Engineer: The target is Group-specific protein from Bacillus, with this sequence: MDAMLEKVKLKKKLEYLSTIAKENHELKESVKALSQTVKDLTVKVDLLSKQVSSSYSADNILGTLEDALTRIREYELMEDE

The starting design is a 66-residue minibinder: MKEEARRTAADKSLSYYERGAALGRMARWAVANGKSQSTILTILYAAKRVARDAIRAMERGEPGNN

A model of the two together, with the target as the first chain:
């Protein structure tokens, strides 16, 4: 009876640790995606400041910013769980 | 408008998303209302800094950063 209870506890702990490992991988991928989006935004803002290219319209730059903000919001919601 | 952007970016009562979202709304309004490029760039640089600070916070919050 007590040994069966301990096996159930161990199984639940192993399932929890597996969930943590998956969440860690997803967090690392989210950081990577946000970092890439911020690099893209940096390039677009720098080009705007130099007035070198019209291919980066204000809507495109704002869209890139809004994508970065969406990624930040998703992270902050996970942290609040 | 430049001062408002700086204040918003430094407003620690707001989350990173809230700071960035307010700055994004300011930038979109500034574009729609024909504000100077200097004003638009100030807002965009402030938003970029907020996003970069969010990345640093996310990196500190990673499980394995301890």
């Amino acid at each position: 009876m007590d040994a069966m209870l301990e096996k159930v506890k161990l199984k639940k702990k192993l399932e929890y640790l597996s969930t943590i490992a998956k969440e860690n991988h997803e967090l690392k991928e989210s950081v990577k995606a946000l970092s890439q989006t911020v690099k893209d935004l940096t390039v677009k803002v720098d080009l705007l400041s130099k007035q070198v290219s019209s291919s980066y319209s204000a809507d495109n730059i704002l869209g890139t910013l809004e994508d970065a903000l969406t990624r930040i919001r998703e992270y902050e919601l996970m942290e609040d769980e | 408008m430049k001062e408002e952007a700086r204040r918003t970016a430094a407003d620690k009562s707001l989350s990173y998303y809230e700071r960035g979202a307010a700055l994004g709304r300011m930038a979109r309004w500034a574009v729609a209302n024909g504000k100077s490029q200097s004003t638009i760039l100030t807002i965009l640089y402030a938003a970029k800094r907020v996003a970069r600070d969010a990345i640093r916070a996310m990196e500190r919050g990673e499980p394995g950063n301890n």

Analyst: Every structure and binding effect discussed here is a computed prediction rather than a measurement.

Engineer: If the binder carries A27L, does its binding to the target get stronger?

Analyst: No, it is predicted to weaken instead. Binder Ala27, in helix 2, only grazes target Leu62, and with leucine there the complex cannot be modelled with confidence. The larger side chain may simply lack room. The starting sequence remains the working design.

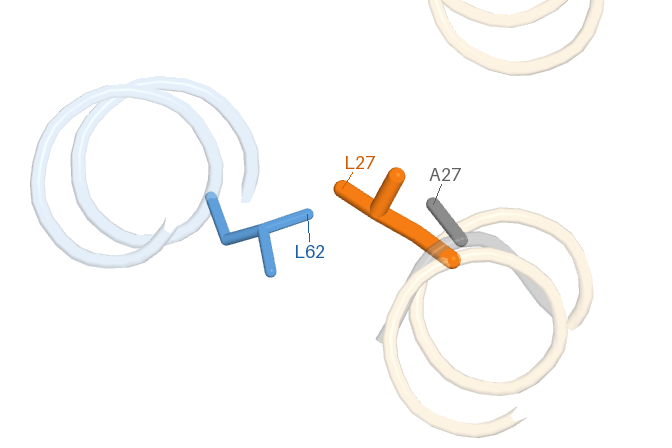
A27L beside target Leu62, with the old side chain gray, the new one orange and the target's residues blue. Each close-up shows one of several predicted models, with close polar atoms joined by dashes; a bond that most other predictions lack is treated as absent in the text.

Engineer: What does L44M do to target engagement?

Analyst: The prediction is weaker engagement. Binder Leu44, in helix 3, rests against target Val45 and Ile61, while the methionine candidate has no reliable placement. Both side chains are hydrophobic, so leucine's branched shape may be what suits this patch. Leucine stays.

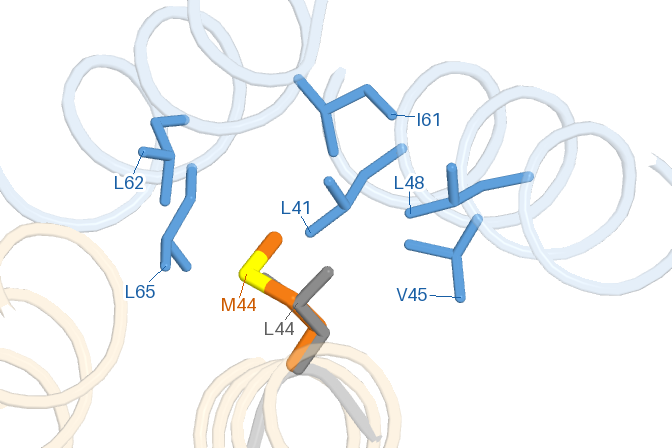
L44M among target Val45, Leu48, Ile61 and Leu65.

Engineer: Does P63N make this a weaker binder?

Analyst: Not weaker, just about equivalent in the predictions. Pro63, in a binder loop, brushes target Asn24 and Leu27, and asparagine makes no lasting contact. Those light touches seem to contribute little, and the working design keeps proline.

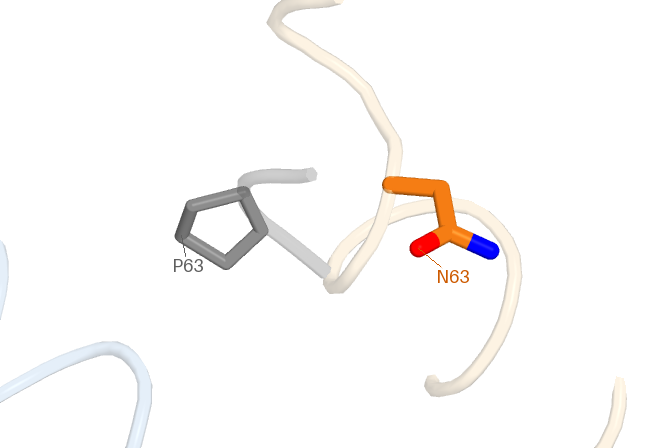
P63N, with no target residue close enough to be drawn.

Engineer: After Y17A, how well does the binder bind?

Analyst: Less well than before, by prediction, so the edit is dropped. Binder Tyr17, in helix 2, lies against target Leu69 and Arg73 and makes a backbone hydrogen bond to target Glu76. With alanine, no dependable arrangement emerges. Alanine still has the backbone groups, which points to the missing ring as the likely cost.

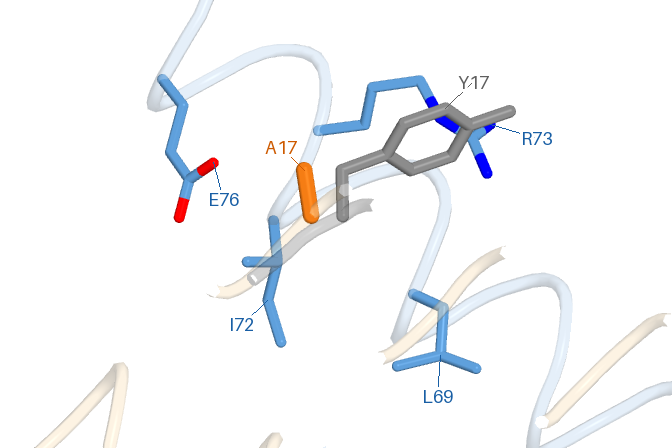
Y17A with target Leu69, Ile72, Arg73 and Glu76.

Engineer: Is Y17E+E62W likely to harm binding?

Analyst: Yes, harm is predicted, and neither edit is kept. Binder Tyr17 gives up its ring for a negative charge near target Glu76, while the binder's loop residue Glu62, which touches target Leu27, becomes a bulky tryptophan. The candidate's position on the target is uncertain. Losing the ring could be enough, but the two effects cannot be separated.

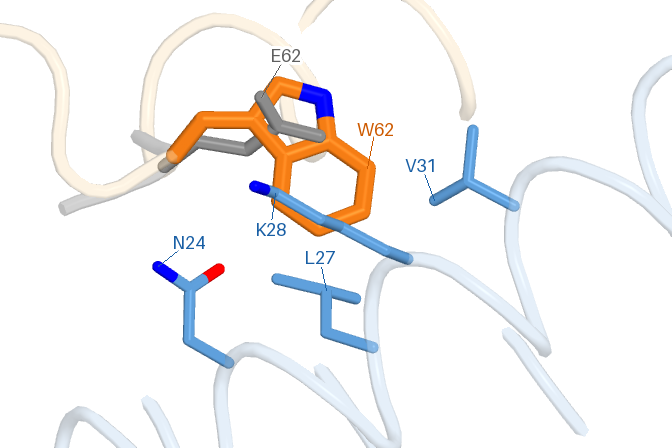
E62W with target Asn24, Leu27, Lys28 and Val31.

Engineer: Is binding diminished in the Y17R+R28E candidate?

Analyst: Yes, modelled binding is diminished, and no trustworthy complex appears. Binder Arg28, in helix 2, forms salt bridges with target Asp59 and Glu66 and leans on target Leu62. Glutamate could repel those acids, though the simultaneous loss of the tyrosine prevents blaming either edit alone. Both are set aside.

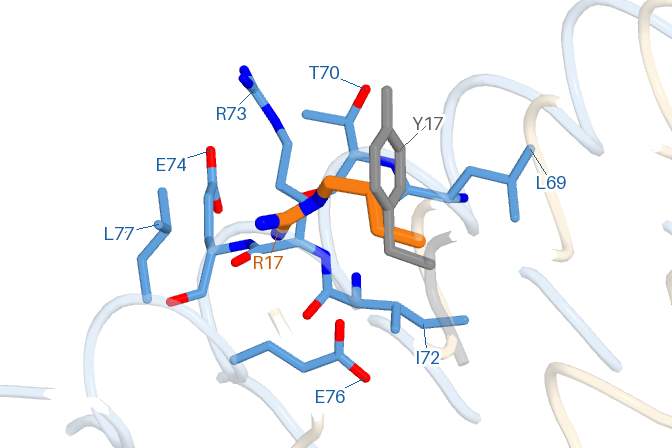
Y17R with target Leu69, Arg73, Glu76 and their neighbours.

Engineer: Would Y17L strengthen binding?

Analyst: No, it is expected to weaken, with the binder's placement left unresolved. Leucine is hydrophobic but apparently cannot replace a broad, flat ring against target Leu69 and Arg73. That reading also fits the alanine, glutamate and arginine candidates, so the binder keeps Tyr17.

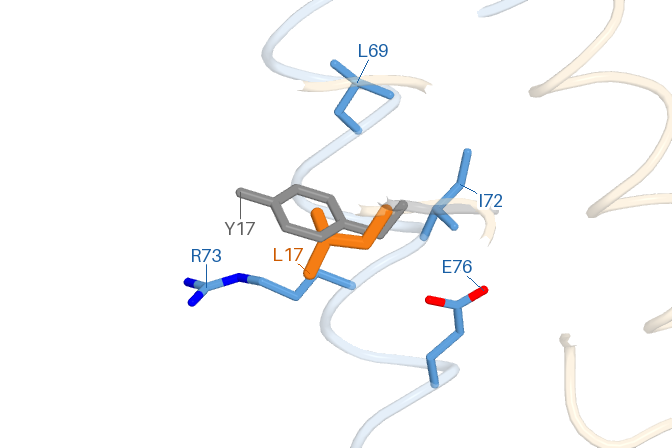
Y17L with target Leu69, Ile72, Arg73 and Glu76.

Engineer: What consequence do you predict for engagement with Y16F?

Analyst: Probably no change. Binder Tyr16, in helix 2, hydrogen-bonds to target Glu76 through its backbone, and phenylalanine does the same. The hydroxyl looks dispensable, but the working design stays as it is.

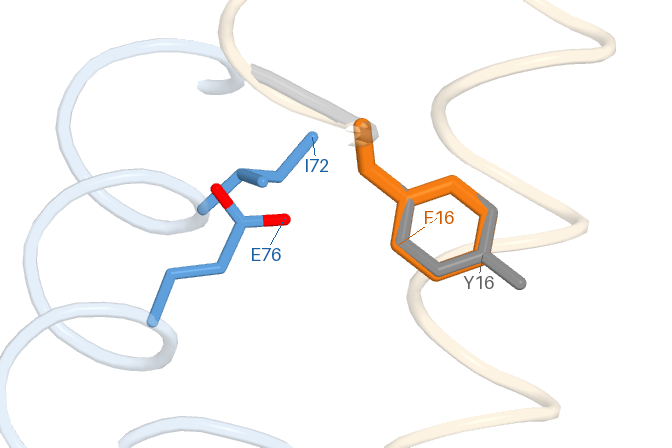
Y16F beside target Ile72 and Glu76.

Engineer: Can you tell me whether L41V makes a weaker binder?

Analyst: Not weaker; it is predicted to be stronger, in fact. Binder Leu41, in helix 3, sits against target Leu48 and Ser49, and valine keeps the same partners. The shorter side chain may fit more comfortably, but the contacts themselves don't explain the gain. L41V enters the working design.

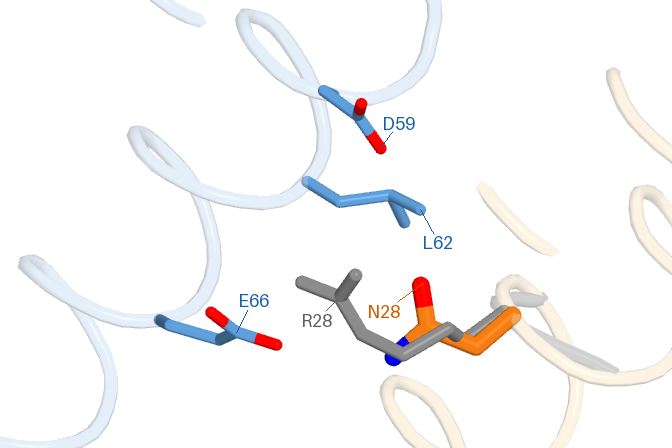
R28N with target Asp59, Leu62 and Glu66.

Engineer: That edit comes out of turn, since R28N precedes it and is made on the starting sequence. After R28N, how well does that binder bind?

Analyst: Less well than the start, by prediction, and without a settled fit. Asparagine is short and neutral, so it cannot reproduce binder Arg28's salt bridges to target Asp59 and Glu66. A need for positive charge and reach would fit the glutamate candidate too. Arginine stays, so the working design after the following edit, L41V, differs from the start only by that valine.

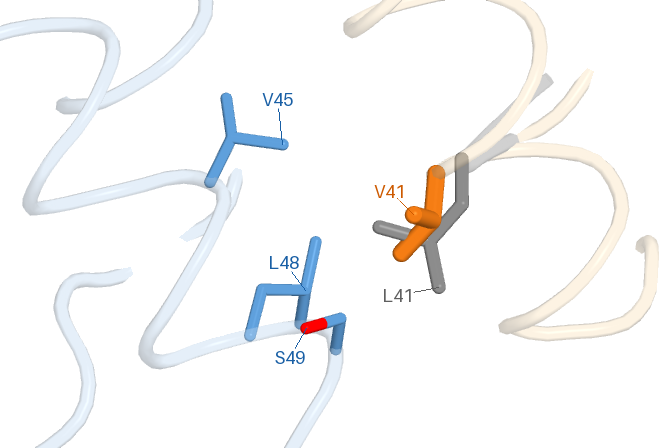
L41V with target Val45, Leu48 and Ser49.

Engineer: Is G20I+Q37N likely to be harmful?

Analyst: Yes, the predicted loss is large, and the binder has no convincing position. Binder Gly20, in helix 2, lightly touches target Leu69. Binder Gln37, in helix 3, hydrogen-bonds to the backbone of target Leu48 and rests against that residue and target Gln51. Isoleucine may crowd the interface, or the shorter asparagine may miss the hydrogen bond, or both. Neither is kept.

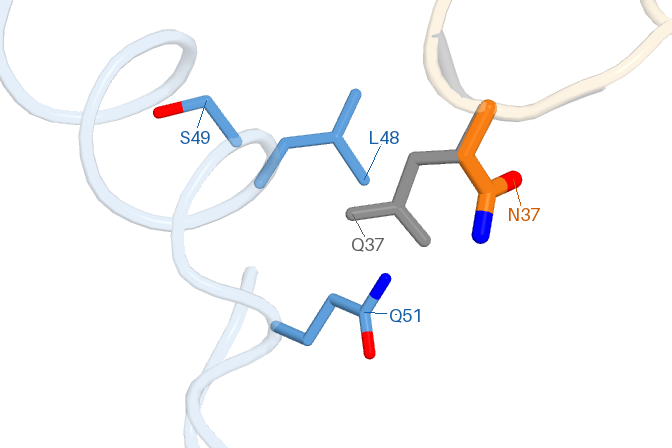
Q37N with target Leu48, Ser49 and Gln51.

Engineer: Is binding diminished with E18R+V31W?

Analyst: No, computed binding is enhanced. Both edits lie in binder helix 2. At position 18, neither glutamate nor arginine keeps a contact with the target. Binder Val31 meets only target Ala58, whereas tryptophan also reaches target Leu48, Ile61 and Leu62. Covering that hydrophobic patch is a plausible explanation, although no candidate isolates it. Both edits carry forward.

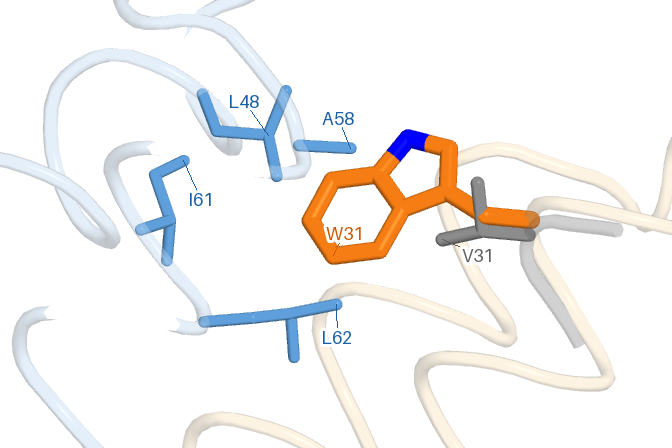
V31W with target Leu48, Ala58, Ile61 and Leu62.

Engineer: If the binder carries A47G+P63I, does binding get stronger?

Analyst: No, the prediction is that it weakens. Binder Ala47, in helix 3, nestles against target Leu65, which glycine scarcely reaches. Binder Pro63 now rests on target Asn24, and isoleucine holds no persistent contact. Elsewhere, binder Glu59 loses touch with target Val31. Glycine may also loosen the helix, but either edit could contribute. The working design is unchanged.

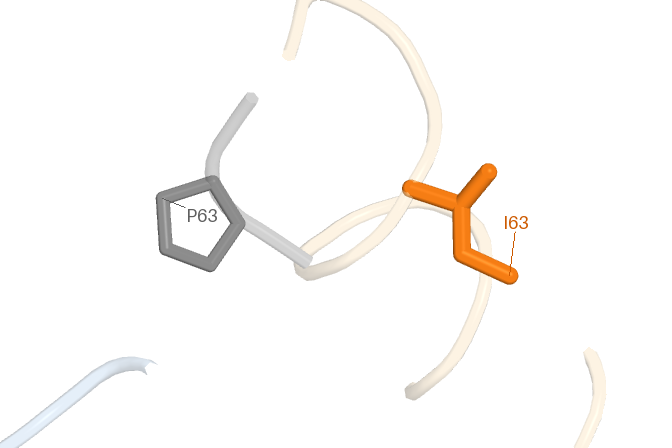
P63I, with no target residue near enough to be drawn.

Engineer: What follows for target engagement from S15H?

Analyst: Much weaker engagement is predicted. Ser15, in a binder loop, hydrogen-bonds to target Glu76, and the histidine candidate yields no credible bound structure. Its larger ring may be unable to make that bond in the space a small hydroxyl occupies. Serine stays.

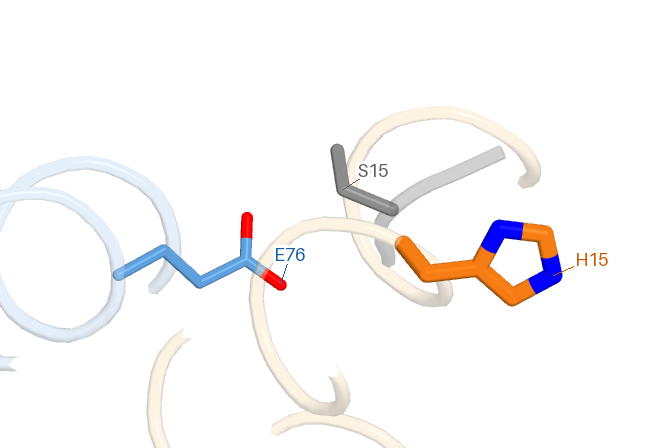
S15H beside target Glu76.

Engineer: Does K48I make this a weaker binder?

Analyst: Not weaker; stronger, according to the predictions. Binder Lys48, in helix 3, contacts target Thr42 in the working design. Isoleucine keeps that partner and adds target Leu41 and Val45. A branched hydrocarbon probably suits this largely nonpolar surface better than a flexible, charged side chain. K48I joins the working design.

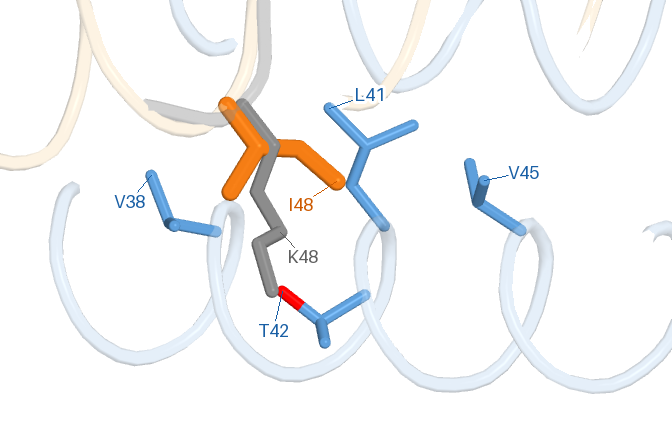
K48I with target Val38, Leu41, Thr42 and Val45.

Engineer: After S15N+A27W, how well does the binder bind?

Analyst: It is expected to bind far less well, and how it would sit is unclear. Asparagine may disturb binder Ser15's hydrogen bond to target Glu76, while tryptophan adds bulk where binder Ala27 skims target Leu62. Both positions have fared poorly with other single edits, so either could be responsible. The pair is dropped.

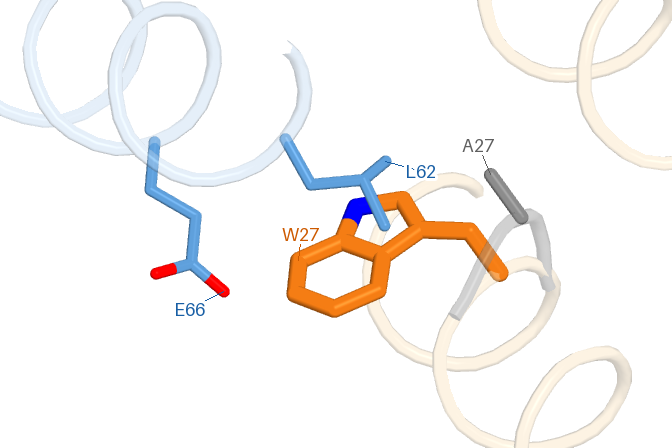
A27W with target Leu62 and Glu66.

Engineer: Is A27E likely to harm binding?

Analyst: Yes, severe harm is predicted, so alanine stays. Its slight contact with target Leu62 gives way to a complex too uncertain to interpret. Together with the leucine and tryptophan candidates, this suggests a tight space, and a charge beside the target's leucine may add a further penalty.

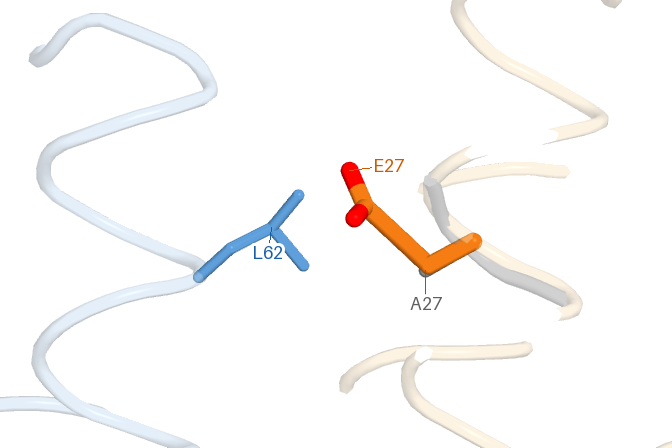
A27E beside target Leu62.

Engineer: Which design comes out best overall?

Analyst: The one carrying E18R+V31W+L41V+K48I, which is predicted to bind far better than the start and has a confidently modelled interface. Its sequence is: MKEEARRTAADKSLSYYRRGAALGRMARWAWANGKSQSTIVTILYAAIRVARDAIRAMERGEPGNN

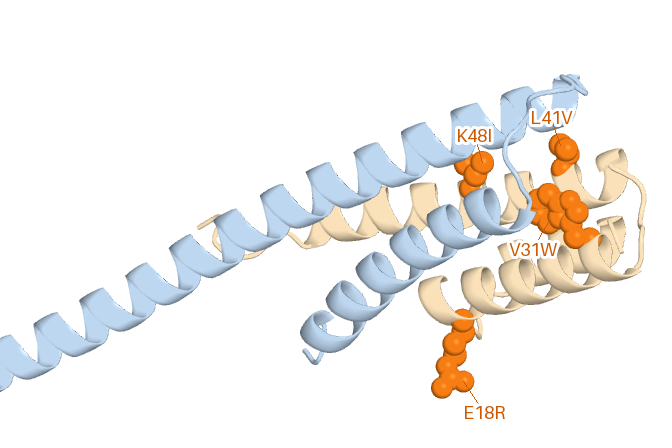
The whole final complex, with the target pale blue, the binder pale orange and the side chains that differ from the start as orange spheres.

Engineer: What does this target want from a binder?

Analyst: The predictions favor a closely fitted hydrophobic face. On binder helix 3, that means compact Val41 against target Leu48 and Ser49, Leu44 against target Val45 and Ile61, and Ile48 against target Leu41, Thr42 and Val45. Binder Ala47 meets target Leu65. Binder Tyr45, Ala54, Ile55 and Met58 extend the face, though no candidate tests them.

On binder helix 2, they favor aromatic Tyr17 against target Leu69 and Arg73, a small residue at position 27, and long, positive Arg28, whose salt bridge in the final design is with target Glu66. Binder Trp31 covers the patch around target Ile61, although its predicted benefit comes paired with E18R. Polar contacts complete the interface: binder Ser15 and the backbones of Tyr16 and Tyr17 hydrogen-bond to target Glu76, and binder Gln37 to the backbone of target Leu48.

The predictions argue against enlarging binder Ser15 or Ala27, removing the ring at 17 or the positive charge at 28, and putting methionine at 44. G20I, Q37N and A47G also warrant caution, on evidence from paired edits only. Extra hydrophobic surface appears useful where the target has room for it, and a small residue with little contact may be one that needs to stay small.